User: The target is the type III secretion chaperone SycN.

Target sequence: MDWVELAVAQFCQDLRVSVPAPLARVVQLDFEDSGTLQLERHGEQLSLWLACDLAWHQAYRGTLRALRLCHARAAGSLPLRCAWSGESRLLLCITLEARQVGMPTLHQALQALRSARSEVLAA

Starting antibody Fv, with VH and VL each numbered sequentially: VH: EVQLVQSGAEVKKPGSSVKVSCKASGGNFKFSNFSWVRQAPGQGLEWMGGITIFFDATNYAQKFQGRVTITADESTSTAYMELSSLRSEDTAVYYCARSLFMLSLLESWGQGTLVTVSS VL: NFMLTQPHSVSESPGKTVTISCTRSSGSIGRISIYWYQQRPGSAPTTVIYRGGKQPSGVPDRFSGSIDSSSNSASLTISGLKTEDEADYYCQSSEDFSAIRVFGGGTKLTVL

Co-folded model of the target and the binder:
């Protein structure tokens, strides 16, 4: 088990989710109140994806809020990106370099994603 | 609306393999998950595995690990499921189903493909 | 790993209300992680309840879903039963750490 895999396993354990070994390239966590989180390992990077489902009345303002958040947070330690996947689903993403992956940074990234999601849904 | 059309029924001998296709129209194929679900006569639904097109990533139910292979061809918007080392208990209707990326709901279902394994 | 347990069968008279339960053996049952499907004989399943009680277009309002966190279960409630509601009903959820889906064993609804 490499150090990225260990960090992800510890992170999932903190969330009270057991993770089978070996760790899959894509790990998905469905939260009751925070939506779907996916962790994807690709090369020397790990991406965290959080889904944000917009009701029809939220679509315009929510999308504008997401774009503003991504613009404001394009630089810094946890750059935020967004993508529209269609069918009223917005994706929020933070990508970490493998050498930066640790349990504290994973929690920081999750909190940043949750905060952004809350702002988009509240818009 | 996403429409799924599966290949036709097949009769197979024990020990052989079957490959079922599922052609999708509508929706965004790249932002789709495709699942394969089977149903033996008189039995319930059993999830076999799936593919997340965006990540080109597969996941398989433990029961089928090693016997099932799920693939997709973006150029034809088609998902495939191949089941090897067939046994008589693999006789079932095989469904493909589509989910939007990062959604567990099986929104759209194919018509089903009957695979009969008989000696 | 978890299981979803449903009663094998339920029955009720036209016009009455029936509730079909779906109990998750481990991990939290989430409103957005529980989906309900209807399957009539010879047909593919269709979605009845989407995302913790929301309905797809075309599903009658008499179908509703709920979650009981204390018993770690979800319920599908069908009021004003009609003979056309006679079908098999499945709940479905995902494992928390993978894209693996798990179906309940199914419940045969008979309308007498």
């Amino acid at each position: 088990m490499d150090w990225v895999e260990l960090a992800v396993a510890q992170f999932c354990q903190d969330l009270r989710v057991s993770v089978p070994a070996p760790l899959a390239r894509v790990v998905q966590l469905d939260f009751e109140d925070s939506g779907t989180l996916q962790l994807e390992r690709h090369g020397e990077q790990l991406s965290l994806w959080l889904a944000c489902d917009l009701a029809w009345h939220q679509a315009y303002r929510g999308t504008l809020r997401a774009l503003r958040l991504c613009h404001a947070r394009a630089a810094g330690s946890l750059p935020l990106r967004c993508a529209w996947s269609g069918e009223s689903r917005l994706l929020l993403c933070i990508t970490l370099e493998a050498r930066q992956v640790g349990m504290p940074t994973l929690h920081q990234a999750l909190q940043a994603l949750r905060s952004a999601r809350s702002e988009v849904l509240a818009a | 609306e996403v429409q799924l059309v599966q290949s036709g029924a097949e009769v197979k001998k024990p020990g052989s393999s079957v490959k079922v296709s599922c052609k999708a129209s509508g929706g965004n194929f790249k932002f789709s998950n495709f699942s394969w679900v089977r149903q033996a006569p008189g039995q319930g639904l059993e999830w076999m595995g799936g593919i997340t097109i965006f990540f080109d990533a597969t996941n398989y139910a433990q029961k089928f690990q090693g016997r099932v292979t799920i693939t997709a061809d973006e150029s034809t918007s088609t998902a495939y499921m191949e089941l090897s080392s067939l046994r008589s208990e693999d006789t079932a209707v095989y469904y493909c189903a589509r989910s939007l990326f990062m959604l567990s709901l099986l929104e759209s279902w194919g018509q089903g493909t009957l695979v009969t394994v008989s000696s | 790993n978890f299981m979803l347990t449903q009663p094998h069968s339920v029955s009720e008279s036209p016009g009455k209300t029936v509730t079909i339960s779906c109990t998750r053996s481990s991990g939290s049952i989430g409103r957005i992680s529980i989906y309900w499907y209807q399957q009539r004989p010879g047909s593919a399943p269709t979605t009845v309840i989407y995302r913790g009680g929301k309905q797809p277009s075309g599903v009658p309002d008499r179908f509703s879903g709920s979650i009981d966190s204390s018993s770690n279960s979800a319920s599908l409630t069908i009021s004003g039963l009609k003979t056309e509601d006679e079908a098999d009903y499945y709940c479905q959820s995902s494992e928390d750490f993978s894209a693996i889906r798990v179906f309940g064993g199914g419940t045969k609804l008979t309308v007498l």

Reply: All structures and binding outcomes discussed here are computed predictions, not measurements.

User: VH Phe101 rests against target Leu91 and makes a backbone hydrogen bond to target Arg89. Does the antibody bind better with Phe101 to Ser?

Reply: No, it is predicted to bind far worse, and no reliable pose emerges. Serine probably leaves empty the hydrophobic space that the ring fills.

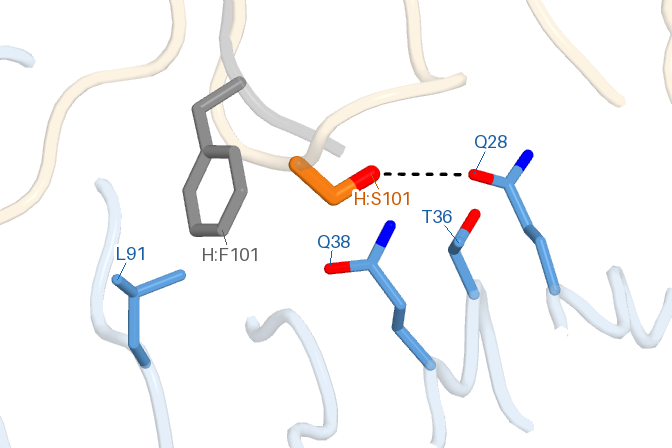
VH Phe101 to Ser near target Gln38 and Leu91, with the old side chain gray, the new one orange and target residues blue. Dashes in these pictures mark polar contacts in a single prediction; the text counts only contacts that most of the models share.

User: VH Phe31 touches target Ser85 and Leu91. Is a design combining VH Phe31 to Trp and VH Phe101 to Tyr predicted to be the better binder?

Reply: No, predicted worse, with no dependable pose. The larger rings may crowd the area around target Leu91, but neither mutation can be blamed individually.

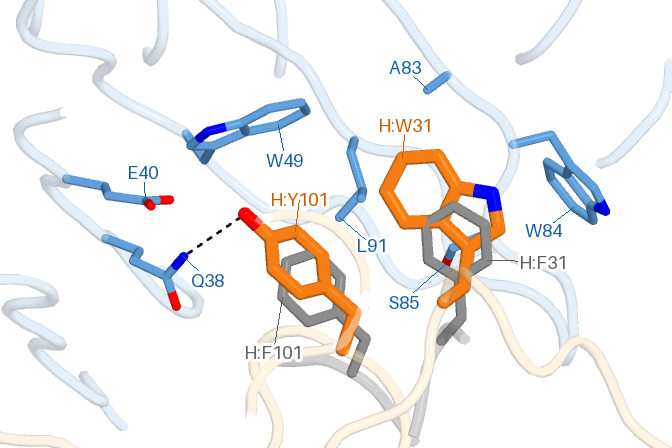
VH Phe31 to Trp and Phe101 to Tyr, with target Trp49, Ser85 and Leu91.

User: Quick check on VH Phe31 to Asn alone: gain, loss, or wash?

Reply: A predicted loss. Its contacts are uncertain, but a small polar amide probably cannot cover target Leu91 as a ring does.

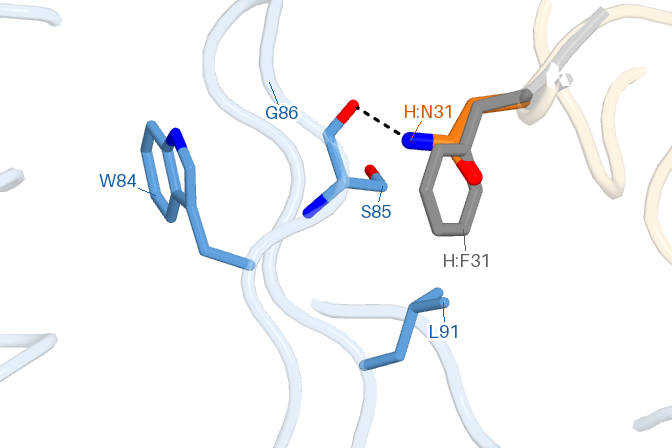
VH Phe31 to Asn beside target Ser85 and Leu91.

User: VH Arg98 forms a salt bridge with target Glu87, while VL Ser98 has no consistent contact. True or false: with VH Arg98 to Ser and VL Ser98 to Tyr, the antibody no longer binds as well as the parent sequence.

Reply: True, it is predicted to bind less well, and its placement is uncertain. Losing the salt bridge is a plausible cause, though the tyrosine could contribute.

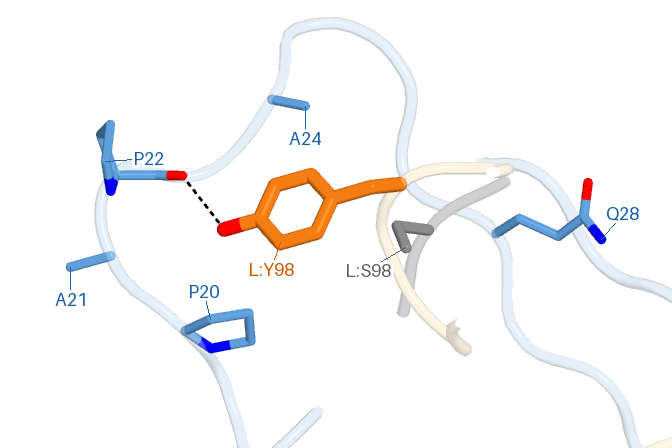
VL Ser98 to Tyr near target Pro20, Pro22 and Gln28.

User: VL Asp96 lies against target Val17. If the parent sequence acquires VL Asp96 to Ile and VH Arg98 to Lys, which way does binding move?

Reply: Downward, according to the prediction, which offers no trustworthy pose. Lysine keeps the charge but may lack arginine's reach toward target Glu87, or the isoleucine may fit poorly.

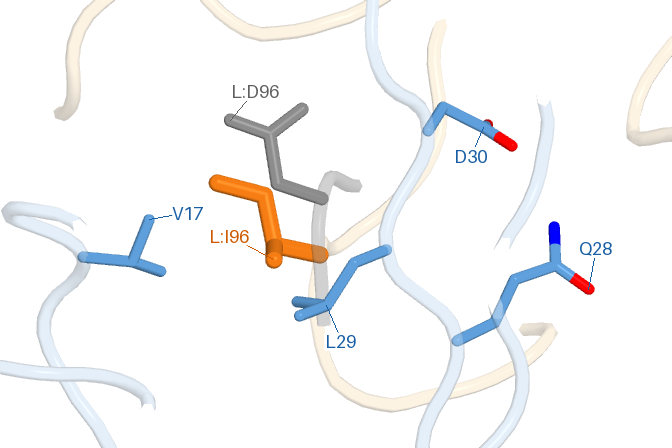
VL Asp96 to Ile near target Val17, Gln28 and Asp30.

User: Should I prioritize VH Arg98 to Asn on its own?

Reply: No, deprioritize it; predicted binding falls. The pose is unresolved, but this single mutation suggests that the arginine itself matters, probably because a short, neutral amide cannot replace its salt bridge.

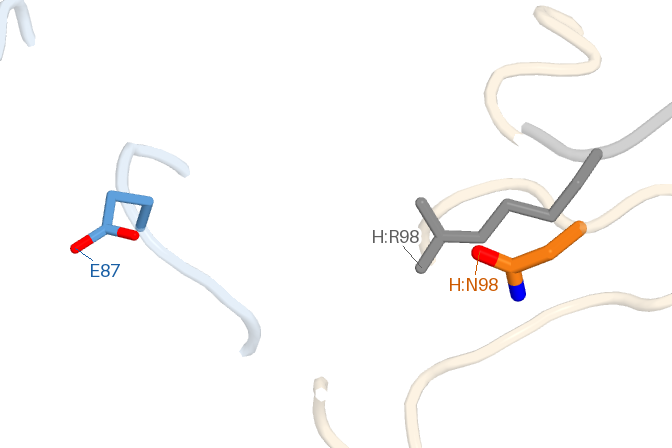
VH Arg98 to Asn with target Glu87.

User: VL Arg51 sits near another positive charge, target Arg89. Does the antibody bind better with VL Arg51 to Lys and VH Phe31 to Tyr?

Reply: No, predicted binding is about the same, so the starting design remains the parent sequence. The tyrosine keeps the contacts with target Ser85 and Leu91, suggesting that a similar ring is tolerated. The lysine forms a salt bridge with target Asp53 but stays close to Arg89.

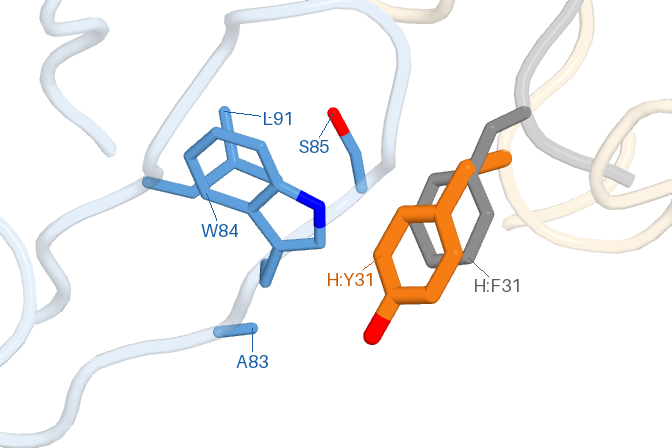
VH Phe31 to Tyr beside target Ser85 and Leu91.

User: VH Leu103 only grazes target Arg89. Is the Leu103 to Ser design predicted to be the better binder?

Reply: Yes, predicted far better, and it becomes the parent sequence. Serine also just brushes target Arg89, and VL Asp96 loses its contact with target Val17, so the contacts do not explain the gain. A small polar residue may suit the loop's shape or exposure better.

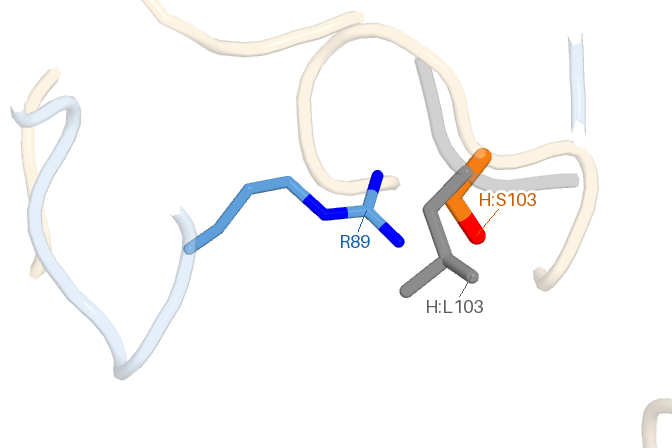
VH Leu103 to Ser with target Arg89.

User: VH Phe54 leans on target Trp49. Phe54 to Leu: gain, loss, or wash?

Reply: A predicted loss. Leucine still touches target Trp49, VH Phe101 now reaches it too, and VL Arg51 gains a hydrogen bond to target Thr36. Those contacts do not account for the drop, though a flat ring may fit against tryptophan better than a branched chain.

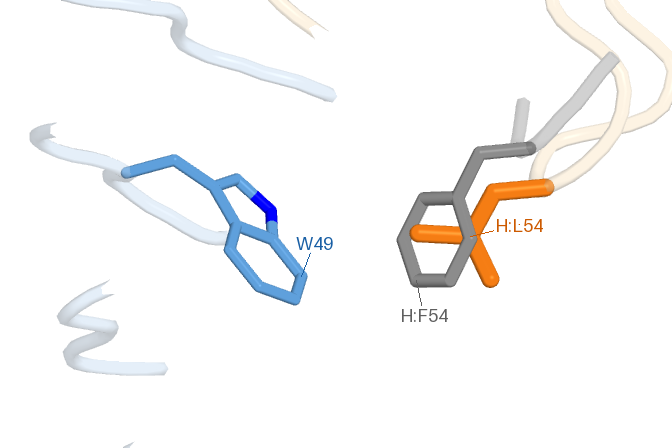
VH Phe54 to Leu beside target Trp49.

User: VH Thr52 has no stable contact. VL Phe97 touches target Val19 and Pro20, and its backbone hydrogen-bonds to that of target Gln28. True or false: with VH Thr52 to Ile and VL Phe97 to Ser, the antibody no longer binds as well as the parent sequence.

Reply: False; it is predicted to bind better, and both mutations carry forward. The isoleucine meets target Val26, while the serine keeps the backbone bond and adds a hydrogen bond to the backbone of target Ser18. The hydrophobic contact, the polar bond or both could be responsible.

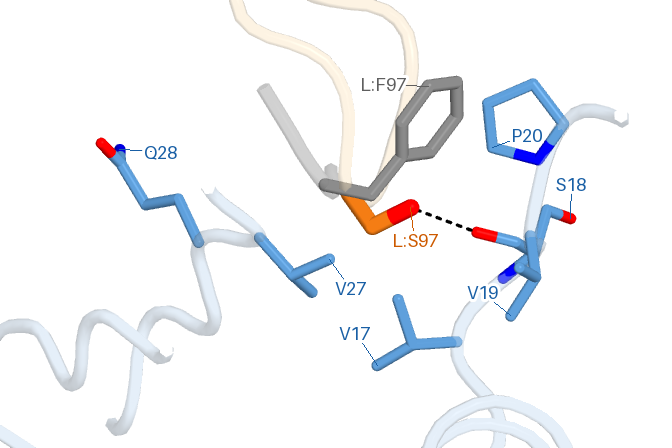
VL Phe97 to Ser among target Ser18, Val19, Pro20 and Gln28.

User: VH Leu100 contacts target Glu87 and Arg89, and VH Arg98 still pairs with that glutamate. If the parent sequence acquires VH Arg98 to His and Leu100 to Phe, which way does binding move?

Reply: Sharply downward in the prediction. Histidine makes no steady contact, phenylalanine touches only target Glu87, and VH Asn28 loses its backbone hydrogen bond to that residue. A weaker hold on the glutamate is the likely cause, though the two mutations' effects cannot be separated.

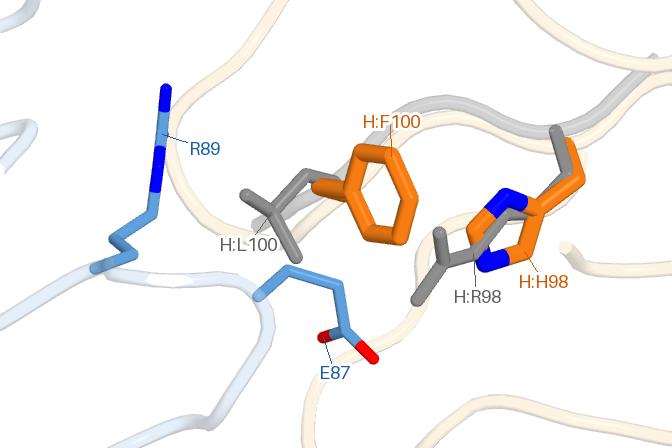
VH Arg98 to His and Leu100 to Phe, with target Glu87 and Arg89.

User: VH Phe55 lies across target Val26, Gln38, Glu40 and Trp49, with a backbone hydrogen bond to Arg25. VH Ala57 skims target Arg25 and Val26. Should I prioritize Phe55 to Arg together with Ala57 to Ser?

Reply: No, deprioritize it; predicted binding falls steeply. The arginine keeps most contacts, hydrogen-bonds to target Gln38 and forms a salt bridge with Glu40, while the serine only brushes Arg25. Elsewhere, VH Phe101 and Met102 gain packing, but VH Asp56 loses its backbone bond to target Arg25 and VL Arg51 its salt bridge with target Asp30. The new polar bonds apparently cannot offset these losses and the missing ring, though the serine may share the blame.

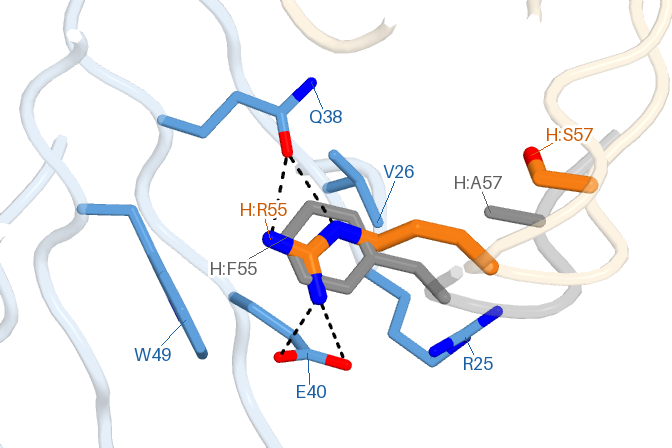
VH Phe55 to Arg and Ala57 to Ser, with target Arg25, Val26, Gln38 and Glu40.

User: Does the antibody bind better with VH Phe55 to Leu alone?

Reply: No, it is predicted to bind worse. Leucine retains target Arg25, Val26 and Glu40 but loses Gln38 and Trp49. Although VH Phe101 picks up target Gln38 and VH Met102 picks up target Thr36, this patch seems to need the ring's breadth.

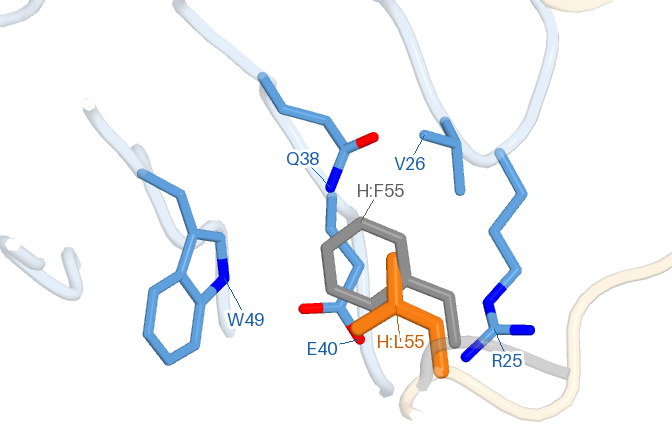
VH Phe55 to Leu with target Val26, Gln38, Glu40 and Trp49.

User: VH Met102 sits against target Gln38, Trp49, Leu50 and Ala51. Is the Met102 to Leu design predicted to be the better binder?

Reply: Yes, predicted better, and the mutation is kept. Leucine holds the same contacts and restores a backbone hydrogen bond to target Arg89 present in the starting design. VH Asn28 gains a hydrogen bond to the backbone of target Ser85, and VH Phe101 reaches target Trp49. The less flexible leucine may steady the loop against the target's strands.

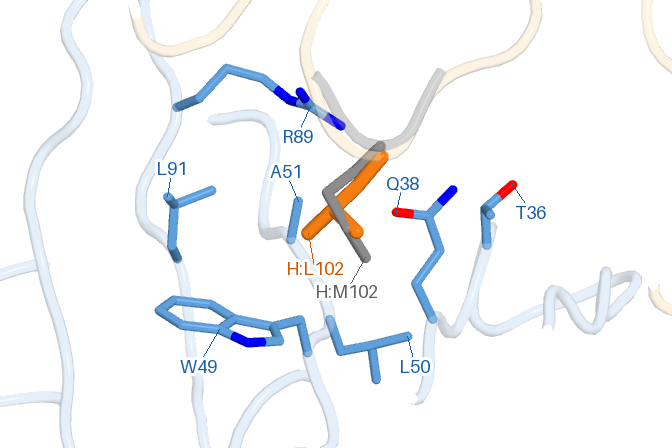
VH Met102 to Leu with target Gln38, Trp49, Leu50, Ala51 and Arg89.

User: Which design is best overall?

Reply: The one carrying VH Thr52 to Ile, Met102 to Leu and Leu103 to Ser, plus VL Phe97 to Ser. It is predicted to bind far better than the starting design, with a confidently modelled interface.

Its sequence: VH: EVQLVQSGAEVKKPGSSVKVSCKASGGNFKFSNFSWVRQAPGQGLEWMGGIIIFFDATNYAQKFQGRVTITADESTSTAYMELSSLRSEDTAVYYCARSLFLSSLLESWGQGTLVTVSS VL: NFMLTQPHSVSESPGKTVTISCTRSSGSIGRISIYWYQQRPGSAPTTVIYRGGKQPSGVPDRFSGSIDSSSNSASLTISGLKTEDEADYYCQSSEDSSAIRVFGGGTKLTVL

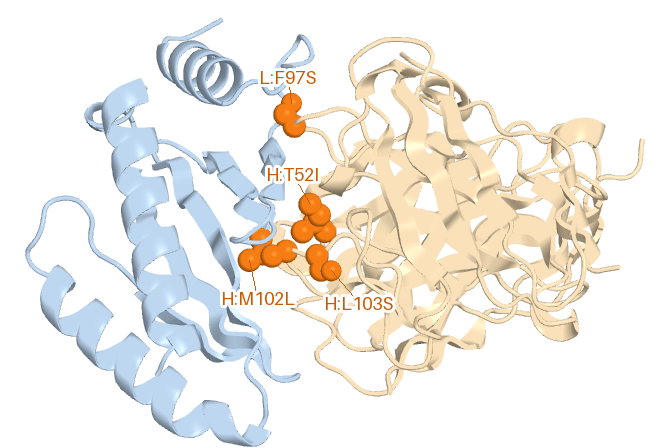
The whole final complex, with the target pale blue, the antibody pale orange and side chains that differ from the start as orange spheres.

User: What does this target want from a binder?

Reply: The predictions favor hydrophobic cover over the target's strands around Val26, Trp49 and Leu91. That means aromatic rings at VH 31, 54, 55 and 101, and leucine over methionine at VH 102. They also favor arginine at VH 98 to pair with target Glu87, and a small polar serine over leucine at VH 103. Isoleucine at VH 52 and serine at VL 97 are supported only as a pair.

They argue against replacing VH Arg98 or trading those four rings for smaller or charged side chains, even when the replacement adds a salt bridge.